Interviewer: What surface does the binder cover on this target, a DUF3108 domain-containing protein from Sphingomonas? Here are the sequences.

Target: MIRVPMIAFCCAVTLTAPAQSAPQTTQNQASSTAVLPSYATVAGQVLGAPLILDARIRSAVKIKGAEAANVAPGRVRFYIEADVTALIRGSNAVSTRIGYVADVPLNERGRDPKLKKQRVLLFARAVPNRPDQLQLTGLDSQRAFTPELDALVRGIAREVVANDAPPAVTGVGNAFHVPGSLPGEGETQVFLQTANGAPVSLQILRRPGEQPRWSVSLGDIVDESAGPPQTNTLLWYRLACGLPRTLPAESIESGDPAHAAIAREDYRIVLRALGPCA

Starting minibinder: MDIDESLDELFRILRRILGDDDDRQFRRFAKFFIKLYKKWRSKKHLSHRELIKMIIVLQYLRWYFKNHYRGDPRHVALIASLIRQFERMLRSQ

Modelled complex:
Amino acid sequence: MIRVPMIAFCCAVTLTAPAQSAPQTTQNQASSTAVLPSYATVAGQVLGAPLILDARIRSAVKIKGAEAANVAPGRVRFYIEADVTALIRGSNAVSTRIGYVADVPLNERGRDPKLKKQRVLLFARAVPNRPDQLQLTGLDSQRAFTPELDALVRGIAREVVANDAPPAVTGVGNAFHVPGSLPGEGETQVFLQTANGAPVSLQILRRPGEQPRWSVSLGDIVDESAGPPQTNTLLWYRLACGLPRTLPAESIESGDPAHAAIAREDYRIVLRALGPCA
Amino acid sequence: MDIDESLDELFRILRRILGDDDDRQFRRFAKFFIKLYKKWRSKKHLSHRELIKMIIVLQYLRWYFKNHYRGDPRHVALIASLIRQFERMLRSQ
Repeated sequence: MIRVPMIAFCCAVTLTAPAQSAPQTTQNQASSTAVLPSYATVAGQVLGAPLILDARIRSAVKIKGAEAANVAPGRVRFYIEADVTALIRGSNAVSTRIGYVADVPLNERGRDPKLKKQRVLLFARAVPNRPDQLQLTGLDSQRAFTPELDALVRGIAREVVANDAPPAVTGVGNAFHVPGSLPGEGETQVFLQTANGAPVSLQILRRPGEQPRWSVSLGDIVDESAGPPQTNTLLWYRLACGLPRTLPAESIESGDPAHAAIAREDYRIVLRALGPCA
Repeated sequence: MDIDESLDELFRILRRILGDDDDRQFRRFAKFFIKLYKKWRSKKHLSHRELIKMIIVLQYLRWYFKNHYRGDPRHVALIASLIRQFERMLRSQ
């Protein structure tokens, strides 16, 4: 009764691939669990999780010994059973009672956290042929429920399934700069590669005496309402977290080095305006 | 060939290809060329900004035909000639 070794064996192996979480990019040290995670952090979790559940923990049994040998410092491994309150994302094939392994942080006093009765949001994938089992997608894939986090998660989940949802950016296709007739005048277009082939492009407009202005277009090349993406939206996330850090040399098709240099500078302007993937 | 004849030829080529080519970005830019082409044919005028956009679209289409289209290379040469003509027009404004 104390151990559930078969489930712990399966779940422990899968927890060794925590690739998605890059928590060091957004927050420094002093922040506590009371701080709402960044949009970028939560969007990454939503996009990486085929199942997202609102659940209440019924039991948490500590896993010790050899089955917990690879637990990171400052964490403790539990086998958790929880009652599903709502399915935010995924199929209806999930059982109303689910079990999973989680490596949870010690509390602020360095002791085992109290998990029973806690309401949580879970970012997970299904275990094949086990509708009563889940596999968390990463180390921070069990989050304490708050109304604010729930609203953020559900908002992103809606953005992802929207008919006009922006696609993942997988690279840069090509880029051109065309100067105007006046010094300092011109336009750069950057054509992006996307996971589903949907067109996305960046426009950087230069006018004499003005700071460059830029926009992103998902459909028509000329969109009179187009501008930079609104921060903390899926479009912002796709660009801030998906764009290459430099404009690839092979993407610039120009015989004029001055035009190529302007295209590279215009791309840097976009990256600065987007800010970090945080 | 004068600019109107060259534009008319490119328009005919794109009209044929749009029926068969599923590339979404190509279709986006080909349709935008057609919009600018129709304005040019109707008004004999593109604004300064529209000339810049025409050159951008033509550069994309030249790149696309060089890399994705297996047609007659003379289409690439047609587009390259149009780019030079619009660049001259832009400089003369």

Designer: It covers a set of strands and their neighbouring loops. The target's F176, V178 and F191 form a nonpolar patch on the strands, and the loops add P199, I221 and V222. Acidic residues, including E187, D220 and E253, lie around them. The binder meets this surface mainly with its second and third helices. Every structure and outcome here is computed, and none is measured.

Interviewer: The binder's F29, in helix 2, rests against the target's F191 and I221. Does F29P leave binding intact?

Designer: Yes, it is predicted to be essentially untouched. Proline makes no steady target contact, while the binder's I56 picks up F176 and F191. That may compensate, though it is surprising that a helix-disrupting residue costs so little. The starting design remains the running best.

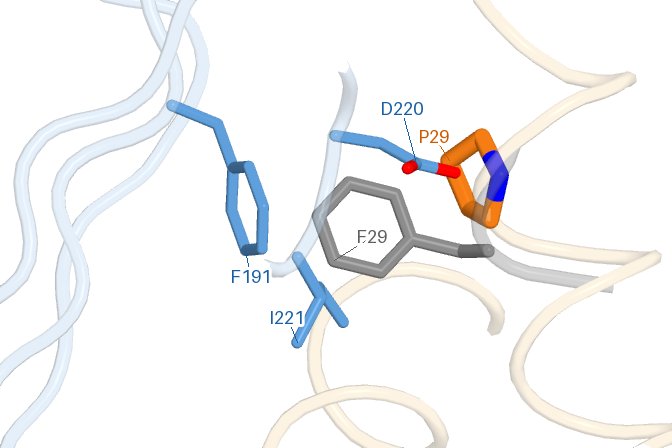
F29P beside the target's F191 and I221, with the old side chain gray, the new one orange and target residues blue. Each close-up shows one of several predicted models, with close polar atoms joined by dashes; only those that persist from model to model count as bonds in the text.

Interviewer: A turn earlier, the binder's Q25 lies against the target's P199. Does Q25P make it a weaker binder?

Designer: No, predicted binding is about the same. Proline keeps P199 and adds the target's G197, so it seems able to replace what glutamine offers in this pose. The mutation is not kept.

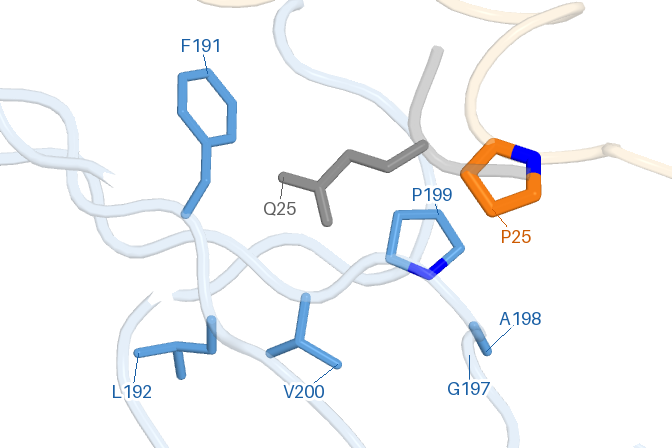
Q25P near the target's G197 and P199.

Interviewer: In helix 3, the binder's I52 touches the target's V178 and G180. Does I52M improve affinity?

Designer: Yes, predicted affinity improves. Methionine keeps G180 and reaches G186 and E187, giving up V178. Glycines leave the target's backbone exposed, and a long, flexible side chain probably settles along it more easily than a branched one. This variant becomes the running best.

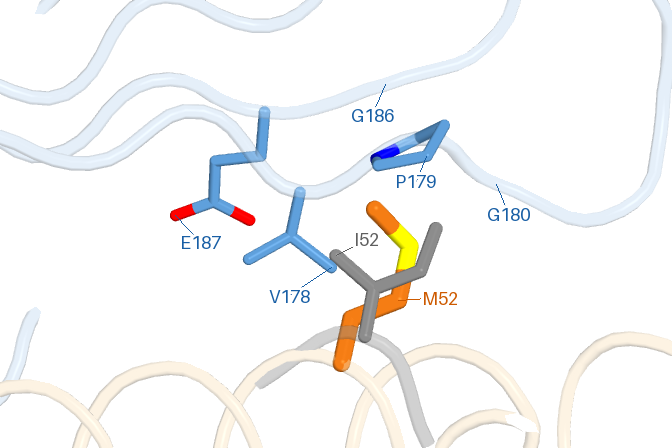
I52M among the target's V178, G180, G186 and E187.

Interviewer: The binder's F32, in helix 2, sits against the target's I221. Should I prioritize F32K?

Designer: No, predicted binding falls sharply, so it is dropped. Lysine forms a salt bridge with the target's D220 but loses I221, and the binder's K53 loses its salt bridge to E187. The likely lesson is that an exposed charge pair, competing with water, cannot repay the loss of an aromatic ring covering a nonpolar side chain.

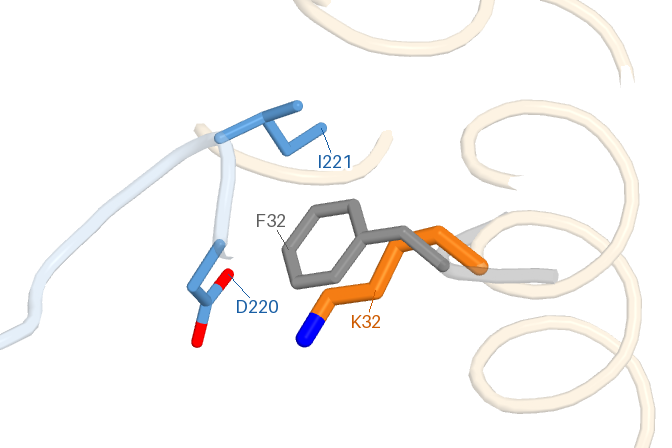
F32K beside the target's D220 and I221.

Interviewer: On the same helix, R28 lies against the target's P199 and G219, hydrogen-bonds to the G219 backbone and forms a salt bridge with D220. Is the R28E variant a stronger binder?

Designer: No, it is predicted to be weaker. Glutamate retains only P199. It is shorter, cannot donate that hydrogen bond and brings negative charge near D220, all of which plausibly hurts. Arginine stays in the running best.

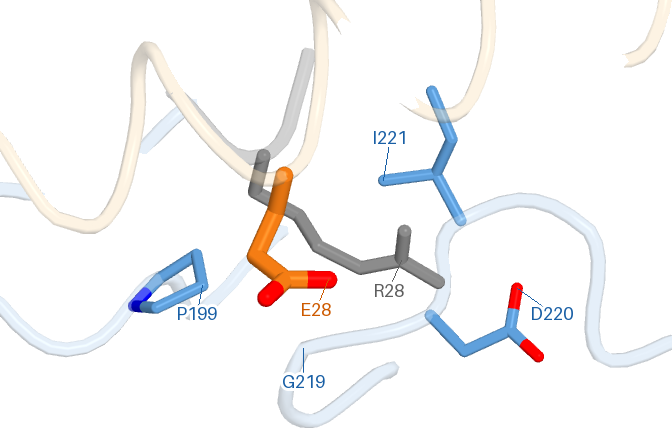
R28E near the target's P199, G219 and D220.

Interviewer: The binder's Q59, in helix 3, contacts the target's F176. Is Q59I likely to gain or lose affinity?

Designer: It is predicted to gain. Isoleucine meets the same ring, and the binder's M52 now also touches P179. A compact hydrocarbon probably suits the phenylalanine better than a polar amide does. Q59I joins I52M in the running best.

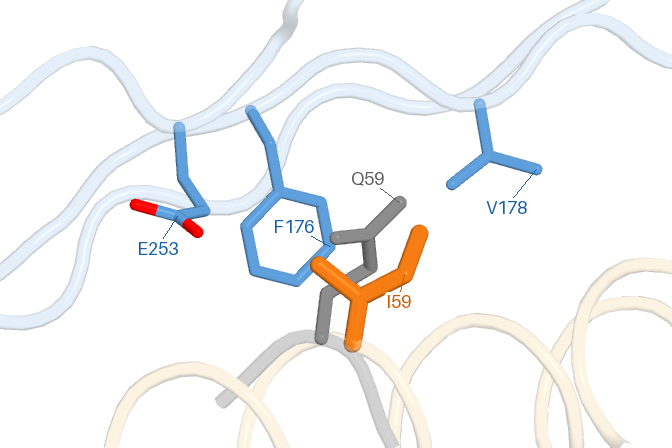
Q59I beside the target's F176 and V178.

Interviewer: The binder's R41, in helix 2, has no lasting contact with the target. Does binding survive R41K?

Designer: Yes, with essentially no predicted change. Lysine makes no steady contact either and preserves the charge, so little effect is expected. It is not carried forward.

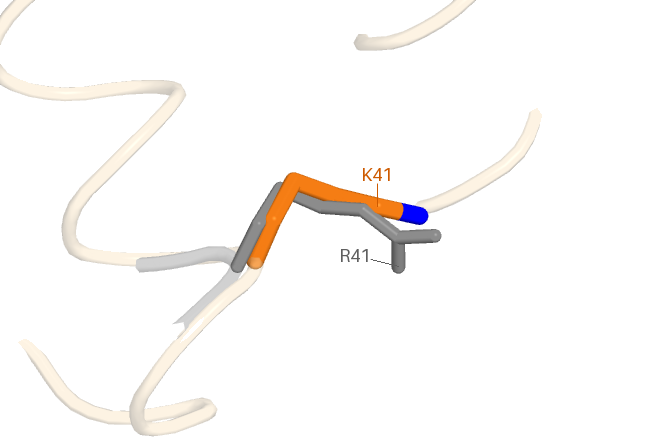
R41K, with no target residue close enough to be drawn.

Interviewer: The binder's R24, in helix 2, hydrogen-bonds to the backbone of the target's N196 and touches A198. Does R24E weaken binding?

Designer: No, modelled binding holds. Glutamate gives up those contacts and leans on P199 instead. Tolerating a charge reversal suggests that neither the positive charge nor the hydrogen bond matters much here. The running best keeps R24.

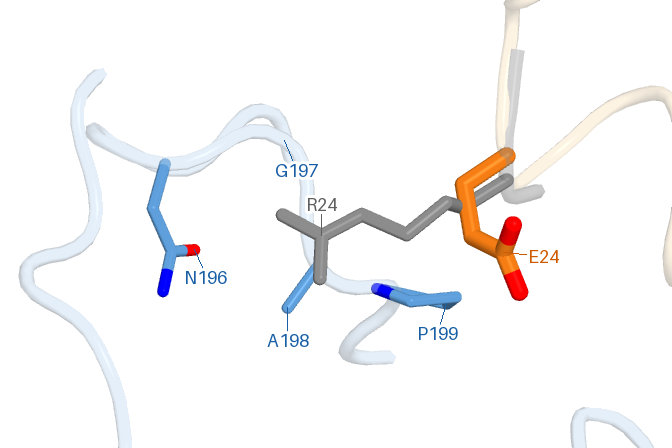
R24E beside the target's loop from N196 to P199.

Interviewer: Would R24L, replacing that same arginine next to N196 and A198, improve affinity?

Designer: No, predicted affinity is steady. Leucine also settles against the target's P199, while the binder's Q25 loses a contact with F191. A nonpolar side chain seems to bring no net benefit at this spot, and it is not kept.

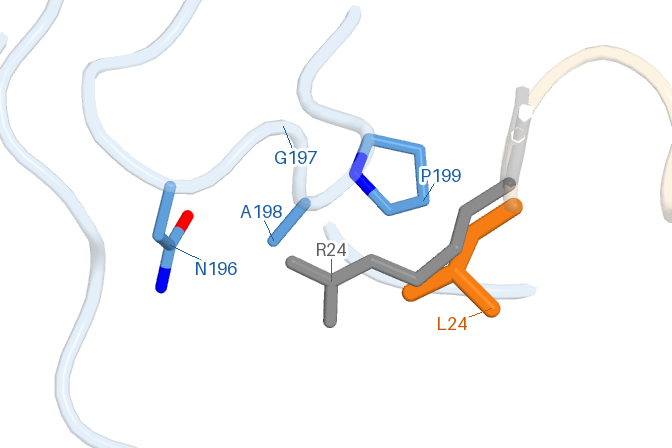
R24L near the target's N196, A198 and P199.

Interviewer: The binder's I59 rests on the target's F176. Does I59W deserve priority?

Designer: No, predicted binding falls. Tryptophan touches F176 and reaches E253, but the binder's M52 loses P179, I56 loses V178 and Q25 loses F191. The large ring may nudge the binder out of its close fit. Taken with glutamine, this suggests that the position prefers something nonpolar and moderate in size. Isoleucine stays.

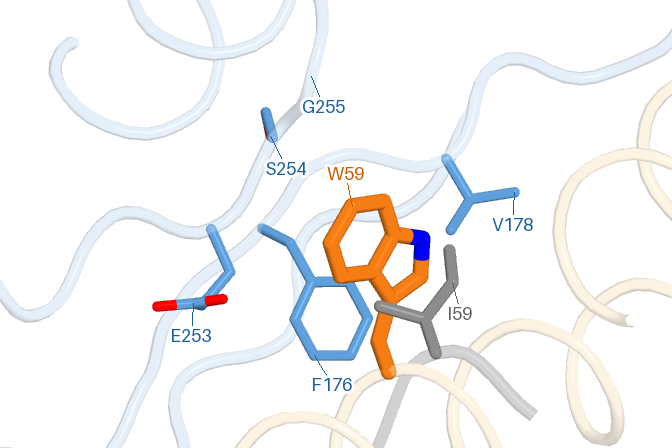
I59W near the target's F176, V178 and E253.

Interviewer: Back at R24, with its contacts to the target's N196 and A198, is the R24M variant stronger?

Designer: No, it is expected to bind about as well. Methionine lies along G197, A198 and P199 without the hydrogen bond. Spreading over this loop apparently adds little, so the running best is unchanged.

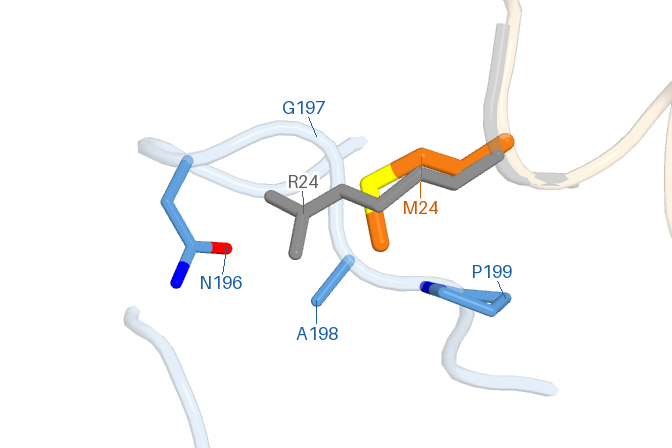
R24M along the target's G197, A198 and P199.

Interviewer: The binder's R49, in helix 3, only grazes the target's E224. Would R49H gain or lose affinity?

Designer: Probably neither, according to the prediction. Histidine brushes V222 instead. Both contacts are marginal, which may be why the exchange makes so little difference. Arginine is retained.

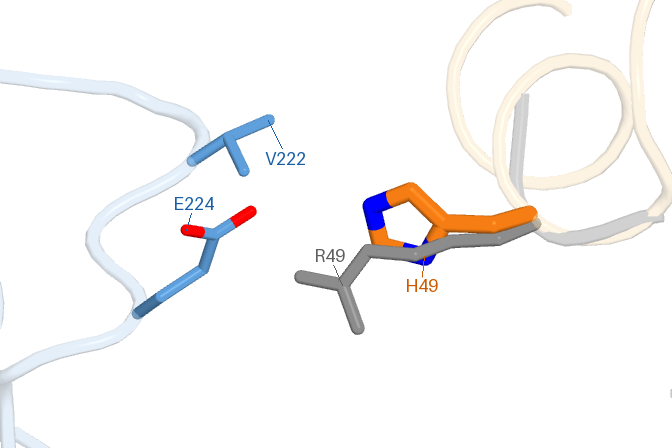
R49H near the target's V222 and E224.

Interviewer: Further along that helix, I55 touches the target's V178. Does I55L preserve binding?

Designer: Yes, predicted binding is much the same. Leucine keeps V178, although the binder's neighbouring I56 loses it. Either branched hydrocarbon seems adequate here, and the mutation is not adopted.

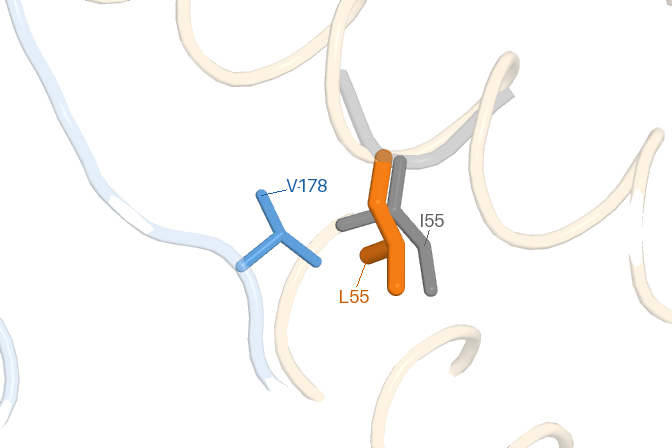
I55L against the target's V178.

Interviewer: Does R24K, which swaps the arginine touching the target's N196 and A198 for another positive residue, make a weaker binder?

Designer: No, computed binding is unchanged, even though lysine only skims the loop from N196 to P199. Acidic, basic and nonpolar residues all fare alike, so this position probably contributes little. R24 stays.

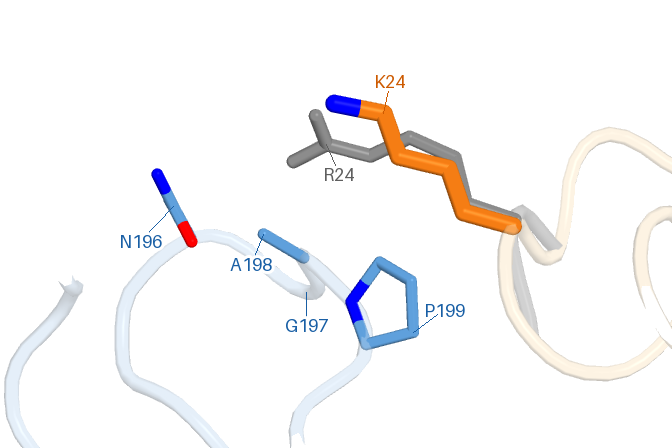
R24K beside the target's loop from N196 to P199.

Interviewer: In helix 4, the binder's L90 touches the target's G180. Does L90V raise affinity?

Designer: No, predicted affinity holds level. Valine keeps G180, and its backbone hydrogen-bonds to S181. Elsewhere, the binder's H48 loses a hydrogen bond to E185, Q25 loses F191 and I56 loses V178. The gains and losses may cancel, and leucine remains.

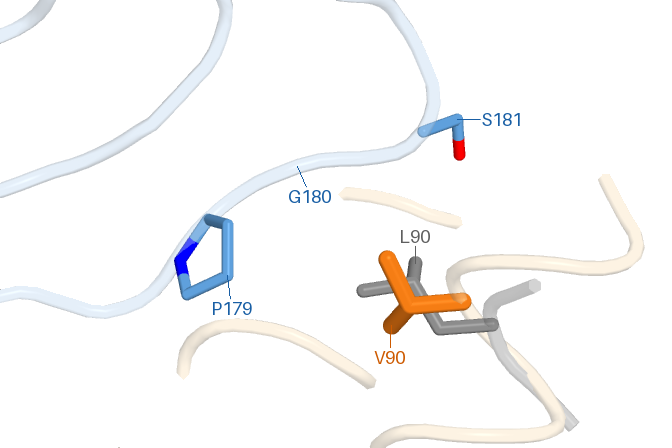
L90V near the target's G180 and S181.

Interviewer: In the running best, R28 lies against the target's P199 and G219 and hydrogen-bonds to the G219 backbone. Should I prioritize R28F?

Designer: Yes, predicted binding rises. Phenylalanine covers P199, G219 and D220. The binder's Q25 shifts away from F191 and forms hydrogen bonds with the backbones of L192 and G197, while H48 loses its bond to E185 and I56 loses V178. A flat ring probably suits the proline and exposed backbone, and the new Q25 bonds may help too. Positive charge therefore looks dispensable, and glutamate more likely suffers from poor coverage and repulsion. R28F enters the running best.

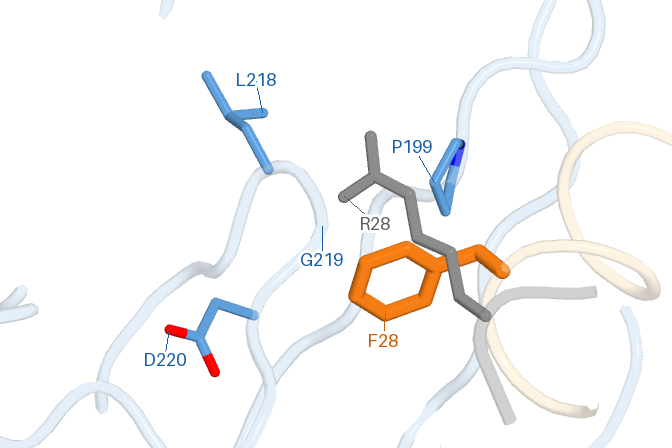
R28F against the target's P199, G219 and D220.

Interviewer: Q25 now has those hydrogen bonds to the target's L192 and G197, and it touches P199. Is the Q25M variant a stronger binder?

Designer: No, it is predicted to bind more weakly. Methionine touches F191 and P199, but both hydrogen bonds disappear. The binder's K53 also loses I221, and I56 loses F191. Methionine cannot replace the amide's bond to L192, which probably matters in this pose. Proline was tolerated in the starting design, where Q25 had no such bonds to lose. Glutamine stays.

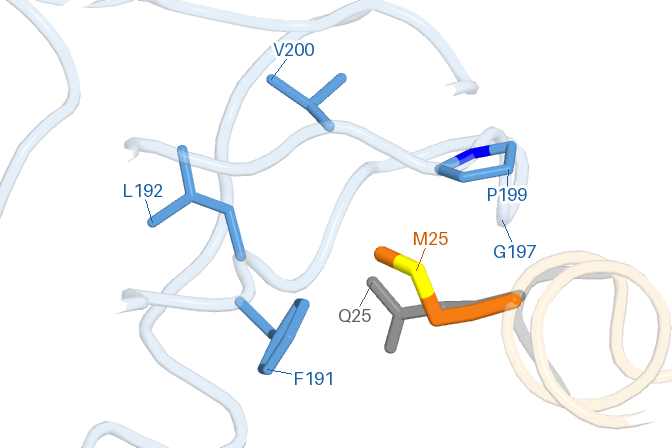
Q25M near the target's F191, L192, G197 and P199.

Interviewer: Which design comes out best overall?

Designer: The one carrying I52M, Q59I and R28F. It is predicted to bind far better than the starting design, and its modelled interface is confident.

Final design: MDIDESLDELFRILRRILGDDDDRQFRFFAKFFIKLYKKWRSKKHLSHRELMKMIIVLIYLRWYFKNHYRGDPRHVALIASLIRQFERMLRSQ

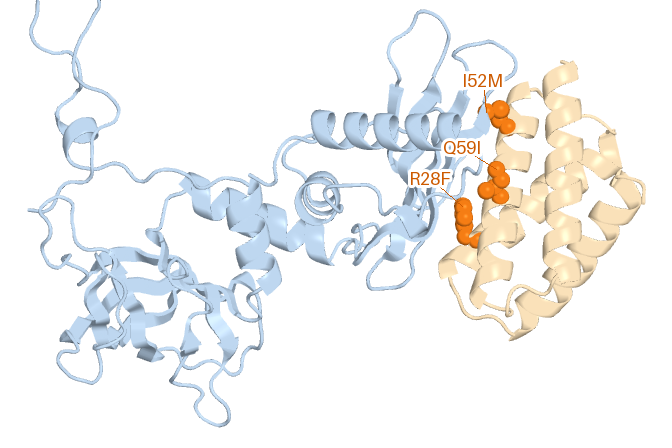
The whole final complex, with the target pale blue, the binder pale orange and the side chains that differ from the start as orange spheres.

Interviewer: What does this target want from a binder?

Designer: The predictions favor well-fitted nonpolar side chains. On helix 2, they favor aromatic rings at position 28, over the target's P199 and G219, and at position 32, against I221 and V222. Alongside F28, they favor glutamine at 25 for its hydrogen bonding to the target's backbone. On helix 3, they favor flexible methionine at 52 by G180 and G186, and compact isoleucine at 59 against F176.

The binder's I56, Y60 and W63 also contact the strands, and K53 pairs with the target's E187, but no variant tests them. Position 24 accepts varied chemistry, and the mutations tried at 29, 41, 49, 55 and 90 make little predicted difference.

The predictions argue against lysine at 32, glutamate at 28, tryptophan at 59 and methionine at 25. An added salt bridge or a bigger side chain is not enough on this surface if it sacrifices the fit already there.